Q: The target is a bacterial thymidine kinase: MFSGKSEELIRRVRRAQIARQRVQVFKPALDDRYGRQQVASHDGSRLEAVSIARSEEILTHLQAGVTVVAVDEAQFLDEKLPNVAGQLAARGLRVIAAGLDLDFRGEPFGSMPQLMAMAETVDKLQAICMVCGAPASRTQRLVNGSPAKYTDPVILVAAQDVYEARCRLHHVVLGGQ

The starting minibinder is: MSKSDKSEVIVELDIPELNDLRVLNVEILDDYDPNDPKSRKKFEKDKKFVKDYRESTDDPLVKAMLEYMEEAMDEA

Co-folded model of the target and the binder:
């Protein structure tokens, strides 16, 4: 599955631009095939983004006069992202990162939990469990209609993957805790 | 893909005083015209403001940012 863009991230970037701040947007390169990332970067959204393979590329691509850095799909960037984000904030940039805090297993997803611990603000967008209607904090992956196995790849690009929101009670990962 | 699977988190590392200072630094340097006497006078007032602020704050991050701004203005 490819991660979609966060509508809330786009809204915050637009507000910063209305306030006349210069914003630079980054997203992870999720596939070796550059053309797919190029399409996602130009998918008709109102934001251009720089696709990067490593978090440190944010520092090398930072343009003069930028006062806001936005990072979409931050859960896919490497373990250096928290340090990079901290450096930017210490240099006076506002850093806005959007992503998933947990993977389909319900385990920490990349560096998002560390970013949440460091951040001045954390907003969790709540979904509703598809089984019971309670607030959902988990993403259930179904592979061919069955719950994903714990050993399945965290990033899987397959047409048969189905993702739905689940609460802790109704989230299932086969062979896991 | 489920319509309700958008459990996303937005985090912000945002120190508003530092961000305000960075915005100010960009504005001061962008607006400065060394060939205009009025601009030079304003630039000297901006330098004094930055220096006075640096001397009045005990916050090490704010002080470091203001020192950076002073250096950038001296090089302009």
């Amino acid at each position: 599955m490819f991660s979609g863009k966060s509508e809330e991230l786009i809204r915050r970037v637009r507000r910063a631009q209305i306030a006349r701040q210069r914003v630079q947007v980054f997203k992870p390169a999720l596939d070796d095939r550059y053309g797919r990332q190029q399409v996602a970067s130009h998918d008709g959204s109102r934001l251009e983004a720089v696709s990067i393979a490593r978090s440190e590329e944010i520092l090398t691509h930072l343009q003069a006069g930028v006062t806001v850095v936005a990072v979409d799909e931050a859960q896919f960037l490497d373990e250096k992202l928290p340090n990079v984000a901290g450096q930017l904030a210490a240099r006076g940039l506002r850093v806005i990162a959007a992503g998933l805090d947990l993977d389909f297993r319900g385990e920490p997803f990349g560096s998002m939990p560390q970013l949440m611990a460091m951040a001045e603000t954390v907003d969790k967008l709540q979904a509703i469990c598809m089984v019971c209607g309670a607030p959902a904090s988990r993403t259930q992956r179904l592979v061919n209609g069955s719950p994903a196995k714990y050993t399945d790849p965290v990033i899987l690009v397959a047409a048969q993957d189905v993702y739905e929101a689940r609460c802790r009670l109704h989230h299932v990962v086969l062979g896991g805790q | 893909m489920s319509k309700s699977d958008k459990s996303e988190v937005i985090v912000e590392l945002d120190i508003p005083e530092l961000n305000d200072l960075r915005v100010l630094n960009v504005e001061i340097l962008d607006d400065y015209d060394p060939n205009d006497p009025k601009s030079r006078k304003k630039f000297e007032k901006d330098k004094k403001f930055v220096k006075d602020y640096r001397e009045s704050t005990d916050d090490p991050l704010v002080k470091a940012m203001l020192e950076y701004m002073e250096e950038a203005m001296d090089e302009a």

A: All structures and binding effects here are computed, not measured.

Q: The binder's strand residue E12 forms salt bridges with target R12 and R94, touches I96, and makes backbone hydrogen bonds with E120 and T121. Would E12L make a poorer binder?

A: Yes, a far poorer one, by prediction. Leucine keeps the backbone bonds and rests against target R94 and T121, but cannot form salt bridges. The arginines probably need an acidic partner.

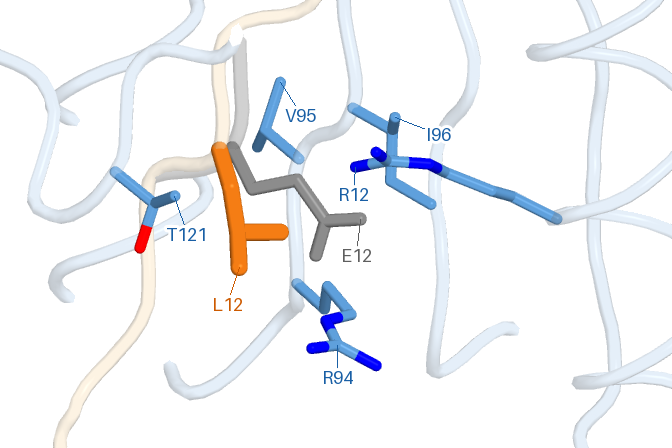
E12L near target R12, R94 and T121, with the old side chain gray, the new one orange and target residues blue. Throughout, dashed lines are the polar contacts of just the one model drawn; the discussion ignores those that don't recur across predictions.

Q: Next along the strand, L13 lies against target A85, M118 and A119 and pairs with the backbone of V95. True or false: L13E changes binding very little.

A: False; predicted binding deteriorates sharply. The binder shifts, those contacts vanish, and the glutamate sits near the like charge of target E120. A charge seems ill suited to this nonpolar patch.

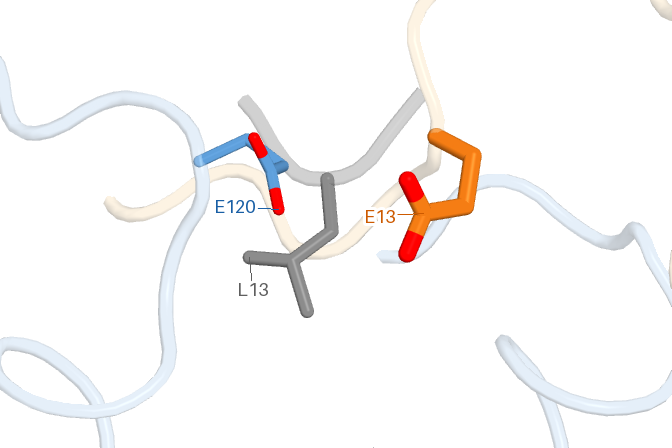
L13E and target E120, with the old binder overlaid on the new pose.

Q: In the binder's first helix, R22 hydrogen-bonds to the backbone of target V66 and R91 and touches T67, G92 and L93. Does the R22Y mutant retain less affinity than the parent sequence?

A: Yes, it is predicted to retain less. Tyrosine touches target Q21 instead, and binder N19 also loses its hydrogen bonds. The ring probably cannot match arginine's flexible reach toward backbone oxygens.

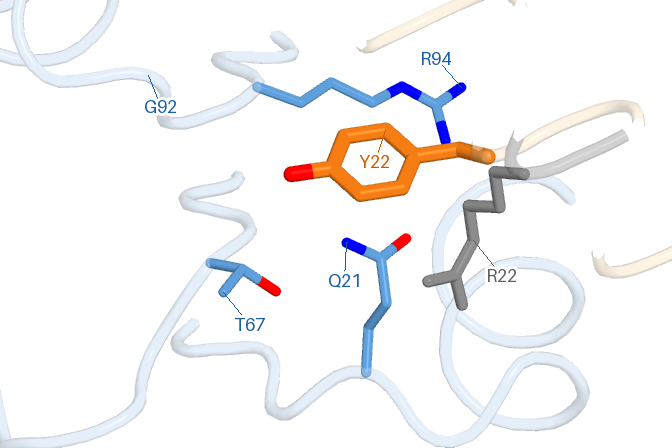
R22Y with target Q21, T67, G92 and R94, the old binder overlaid on the new pose.

Q: Just past the strand, binder D14 leans on target R94 and makes a backbone hydrogen bond to E120. How does D14S alter the interaction?

A: The modelled interaction is diminished. Serine keeps both contacts, though binder N19 again loses its bonds. Removing a negative charge beside target R94 may be the cost.

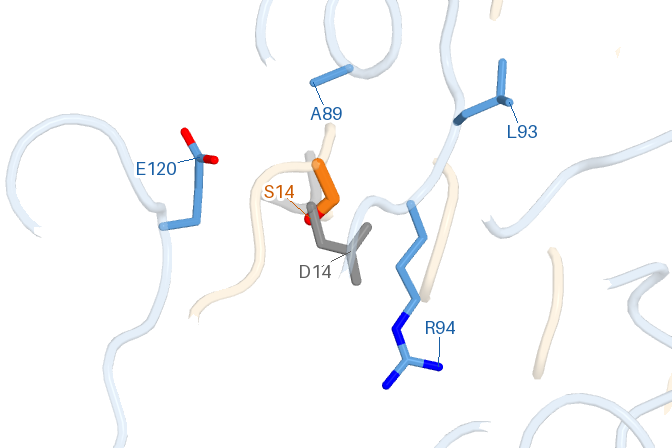
D14S near target R94 and E120.

Q: The binder's helical L18 rests on target A90. Does L18V leave affinity intact?

A: No, predicted affinity drops steeply. Valine only grazes target G92, and binder I15 now meets A89 and A90. Valine may be too short, and its branching near the backbone suits helices less well.

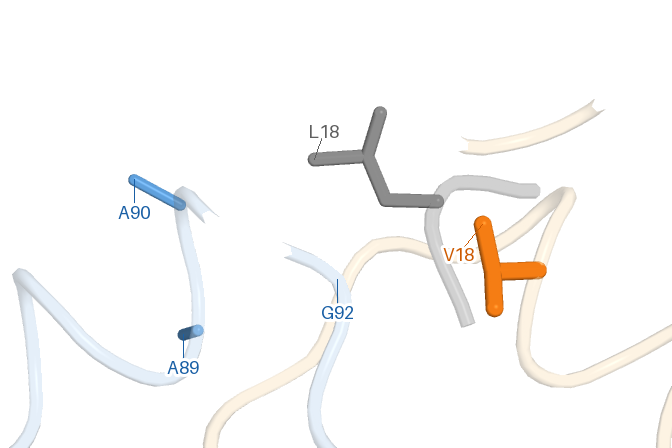
L18V near target A89, A90 and G92.

Q: Back at E12, with its salt bridges and backbone pairing, does E12P reduce the binder's hold?

A: Yes, the predicted hold is greatly reduced. No reliable bound arrangement emerges, so new contacts are unknown. Proline lacks both the charge and the backbone NH used in strand pairing, which likely explains it.

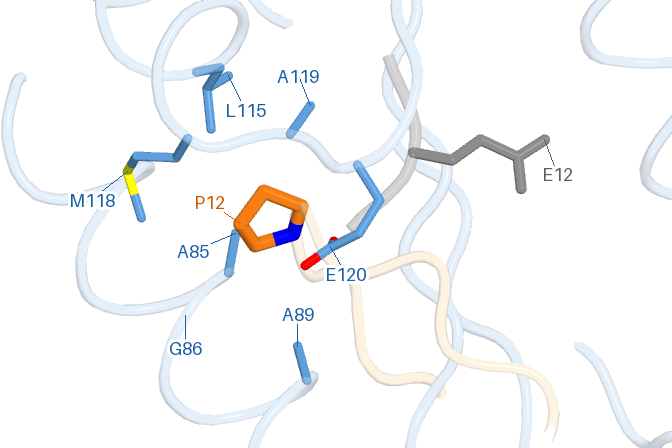
E12P overlaid on the parent's pose, near target M118, A119 and E120.

Q: D5, in the binder's opening loop, just brushes target A165. Would D5K make a poorer binder?

A: No, it is predicted to be about as good, so the parent sequence stays. Lysine merely brushes target A127, suggesting that charge matters little here.

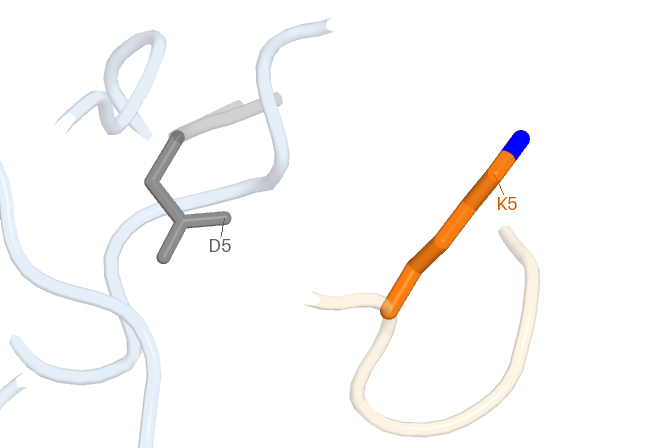
D5K with the old binder overlaid on the new pose and no target residue close enough to draw.

Q: Binder S2 has no lasting contact with the target. True or false: S2M changes binding very little.

A: True, as modelled. Methionine reaches target D123 and L125, but contacts from a presumably mobile tail may be worth little.

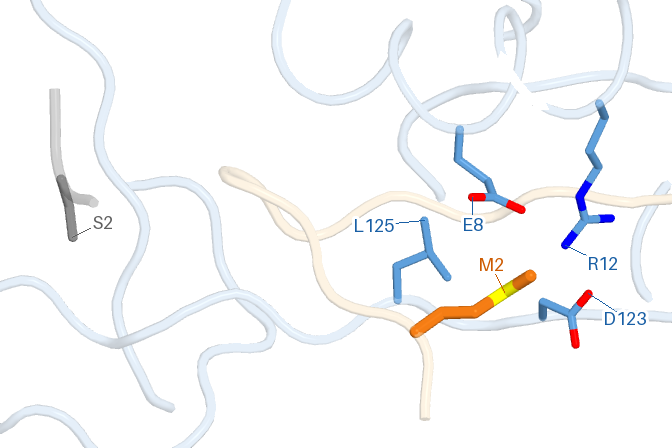
S2M near target D123 and L125, with the old binder overlaid on the new pose.

Q: Binder M1 also lacks a settled contact. Does the M1L mutant retain less affinity?

A: No, it is expected to retain about the same. Leucine meets target M130, again without evident benefit, and neither tail change is kept.

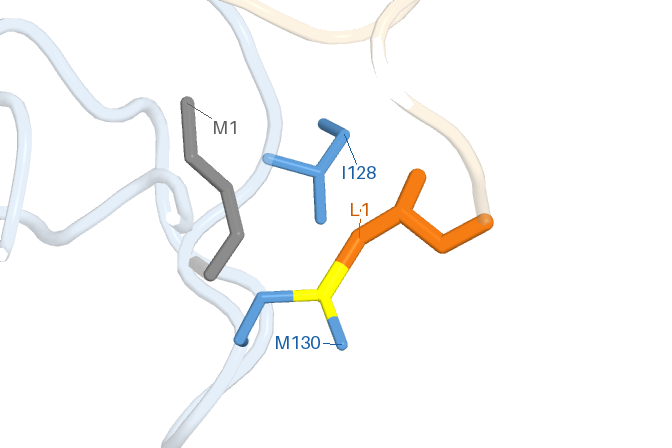
M1L near target I128 and M130, with the old binder overlaid on the new pose.

Q: The parent sequence still has E12, bridging target R12 and R94 and touching I96. How does E12D alter the interaction?

A: The predicted interaction is enhanced, and this mutant becomes the parent sequence. Aspartate keeps the salt bridges and backbone bonds but leaves target I96. The binder shifts, and its S7 pairs with the backbone of target D101. The shorter acid may let the strand settle better while preserving the charge.

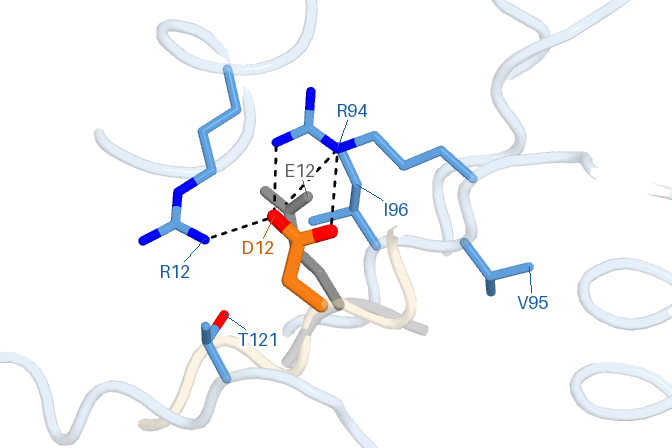
E12D among target R12, R94, I96 and T121.

Q: The binder's helical V23 now skims target A19, R20 and Q21. Does V23W leave affinity intact?

A: Yes, predicted affinity is essentially intact, and the change is not kept. Tryptophan lies against target R20, but this spot seems peripheral, with room for bulk and little reward for it.

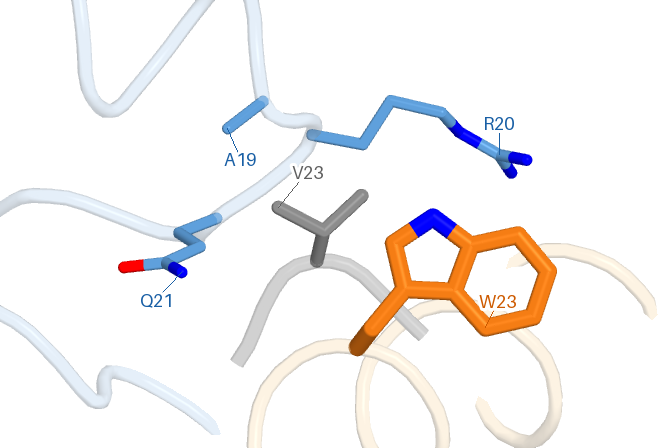
V23W beside target A19, R20 and Q21.

Q: In the binder's strand, I10 contacts target K5, E8, L9, R12, A98 and L125 and pairs with the backbone of D123. Does I10Y reduce the hold?

A: No, the predicted hold becomes firmer, and I10Y joins E12D in the parent sequence. Tyrosine keeps all those partners except K5, while binder S7 trades target D101 for hydrogen bonds to A127 and A136. The ring may fill this partly polar site better, though the contacts alone do not establish that.

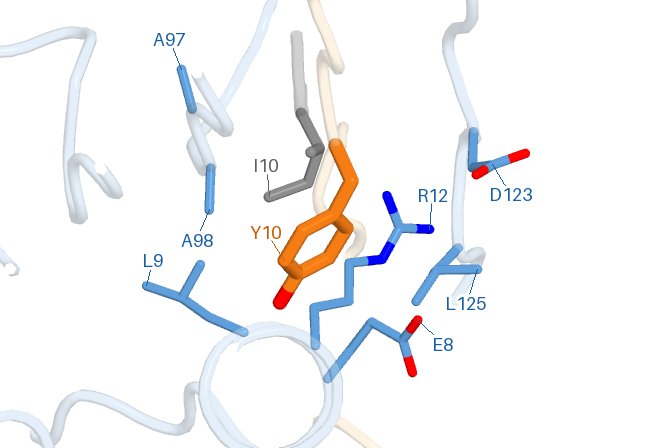
I10Y among target E8, L9, R12, A98 and L125.

Q: V23 still skims target A19, R20 and Q21. Would V23P make a poorer binder?

A: Yes, a poorer one, as computed. Proline skims the same residues, so its contacts do not explain the loss. Since tryptophan is tolerated, the likelier cause is proline disturbing the binder's helix.

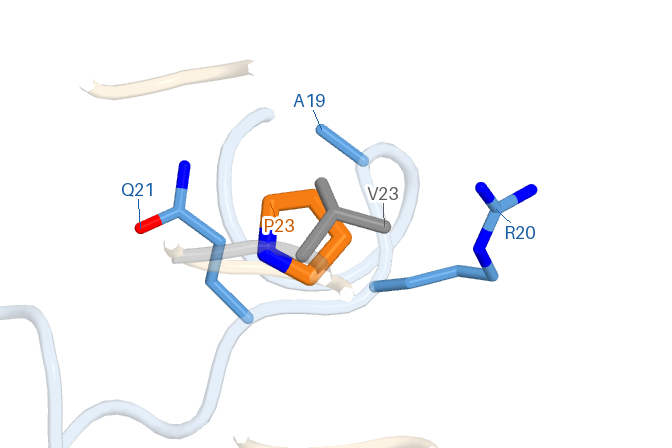
V23P beside target A19, R20 and Q21.

Q: The binder's strand residue V9 pairs with the backbone of target G99 and touches D101, M112 and M116. True or false: V9T changes binding very little.

A: True, by prediction, and valine stays. Threonine loses target D101 but keeps the backbone bond and both methionines, probably because it shares valine's shape and liking for strands.

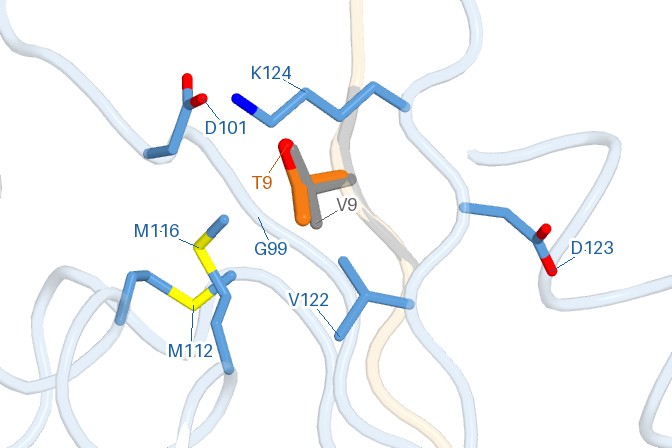
V9T near target G99, D101, M112 and M116.

Q: In the current parent sequence, D12 forms a salt bridge with target R94 and backbone bonds with E120 and T121. Does the D12M mutant retain less affinity?

A: Yes, far less is predicted. Methionine keeps the backbone bonds and touches target R94 and I96, but the salt bridge goes, and binder R22 sits near the like charge of R94. As with leucine, nonpolar contact seems no substitute for an acid.

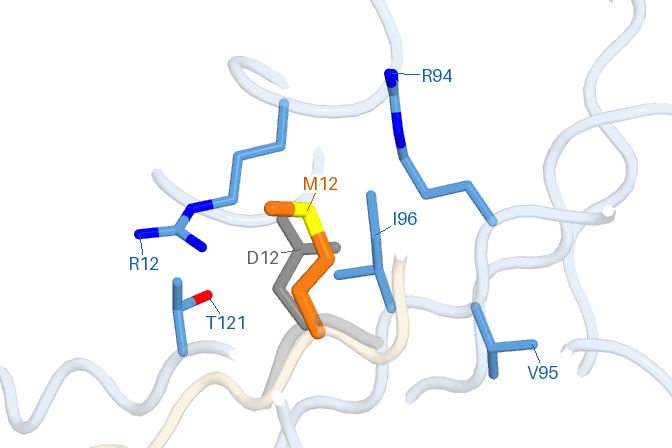
D12M among target R12, R94, I96 and T121.

Q: Further along the binder's first helix, L29 rests on target R22. How does L29I alter the interaction?

A: The computed interaction is diminished. Isoleucine only grazes target R22 and G65, and binder V26 also loses that arginine. Branching nearer the backbone probably fits this helical site less well.

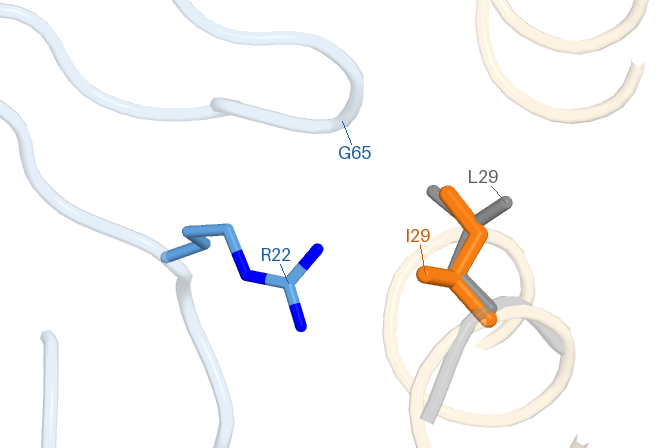
L29I near target R22 and G65.

Q: Just before the strand, binder S7 hydrogen-bonds to the backbone of target A127 and A136. Does S7P leave affinity intact?

A: Yes, modelled affinity is about unchanged, so serine stays. Proline gives up those bonds but nestles against target F2, L100, A127 and S137, which may compensate.

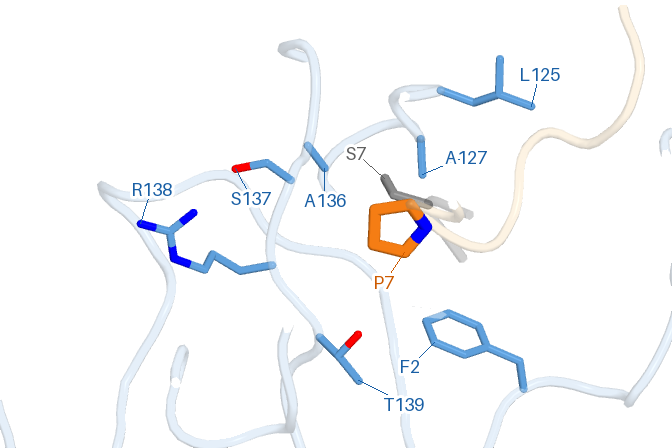
S7P near target F2, A127, A136 and S137.

Q: Binder L18 now lies against target G92. Does L18Q reduce the hold?

A: Yes, the predicted hold is much reduced. Glutamine hardly reaches G92, and binder N25 loses its hydrogen bond to target G65. Taken with valine, this suggests a need for both leucine's shape and its nonpolar character.

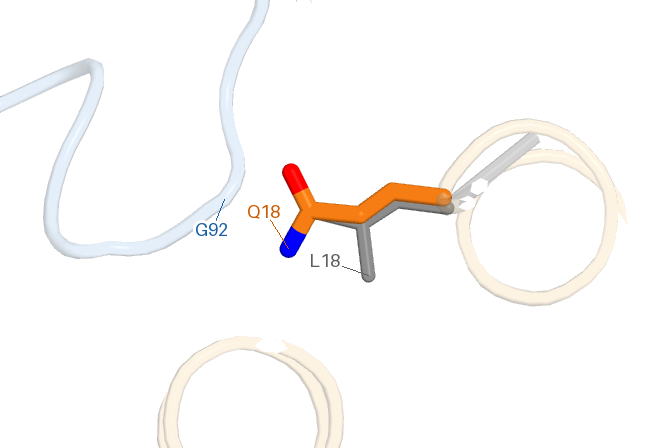
L18Q beside target G92.

Q: Which design is best overall, and what does this target want from a binder?

A: The best carries E12D and I10Y and is predicted to bind far better than the start: MSKSDKSEVYVDLDIPELNDLRVLNVEILDDYDPNDPKSRKKFEKDKKFVKDYRESTDDPLVKAMLEYMEEAMDEA

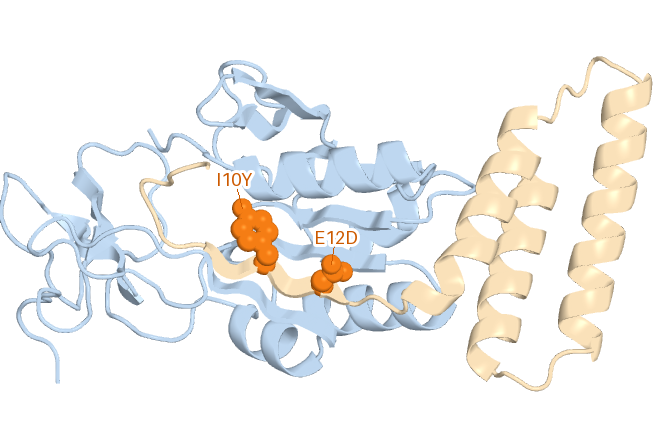
The final complex, with the target pale blue, the binder pale orange and the changed side chains as orange spheres.

The predictions favor a binder strand, residues 8 to 13, that pairs with target backbone on both sides. Along it, they favor valine or threonine at 9 against the target's methionines, tyrosine over isoleucine at 10, an acid at 12 facing target R94, preferably aspartate, and nonpolar leucine at 13. Binder V11, never varied, lies against target L115, M116 and A119. Beyond the strand, they favor aspartate at 14, leucines at 18 and 29, and arginine at 22 to reach target backbone.

Binder positions 1, 2, 5 and 7 tolerate the changes tried, and 23 accepts bulk. The predictions argue against uncharged residues at 12, an acid at 13, shorter or polar replacements at 18, and proline within the strand or first helix.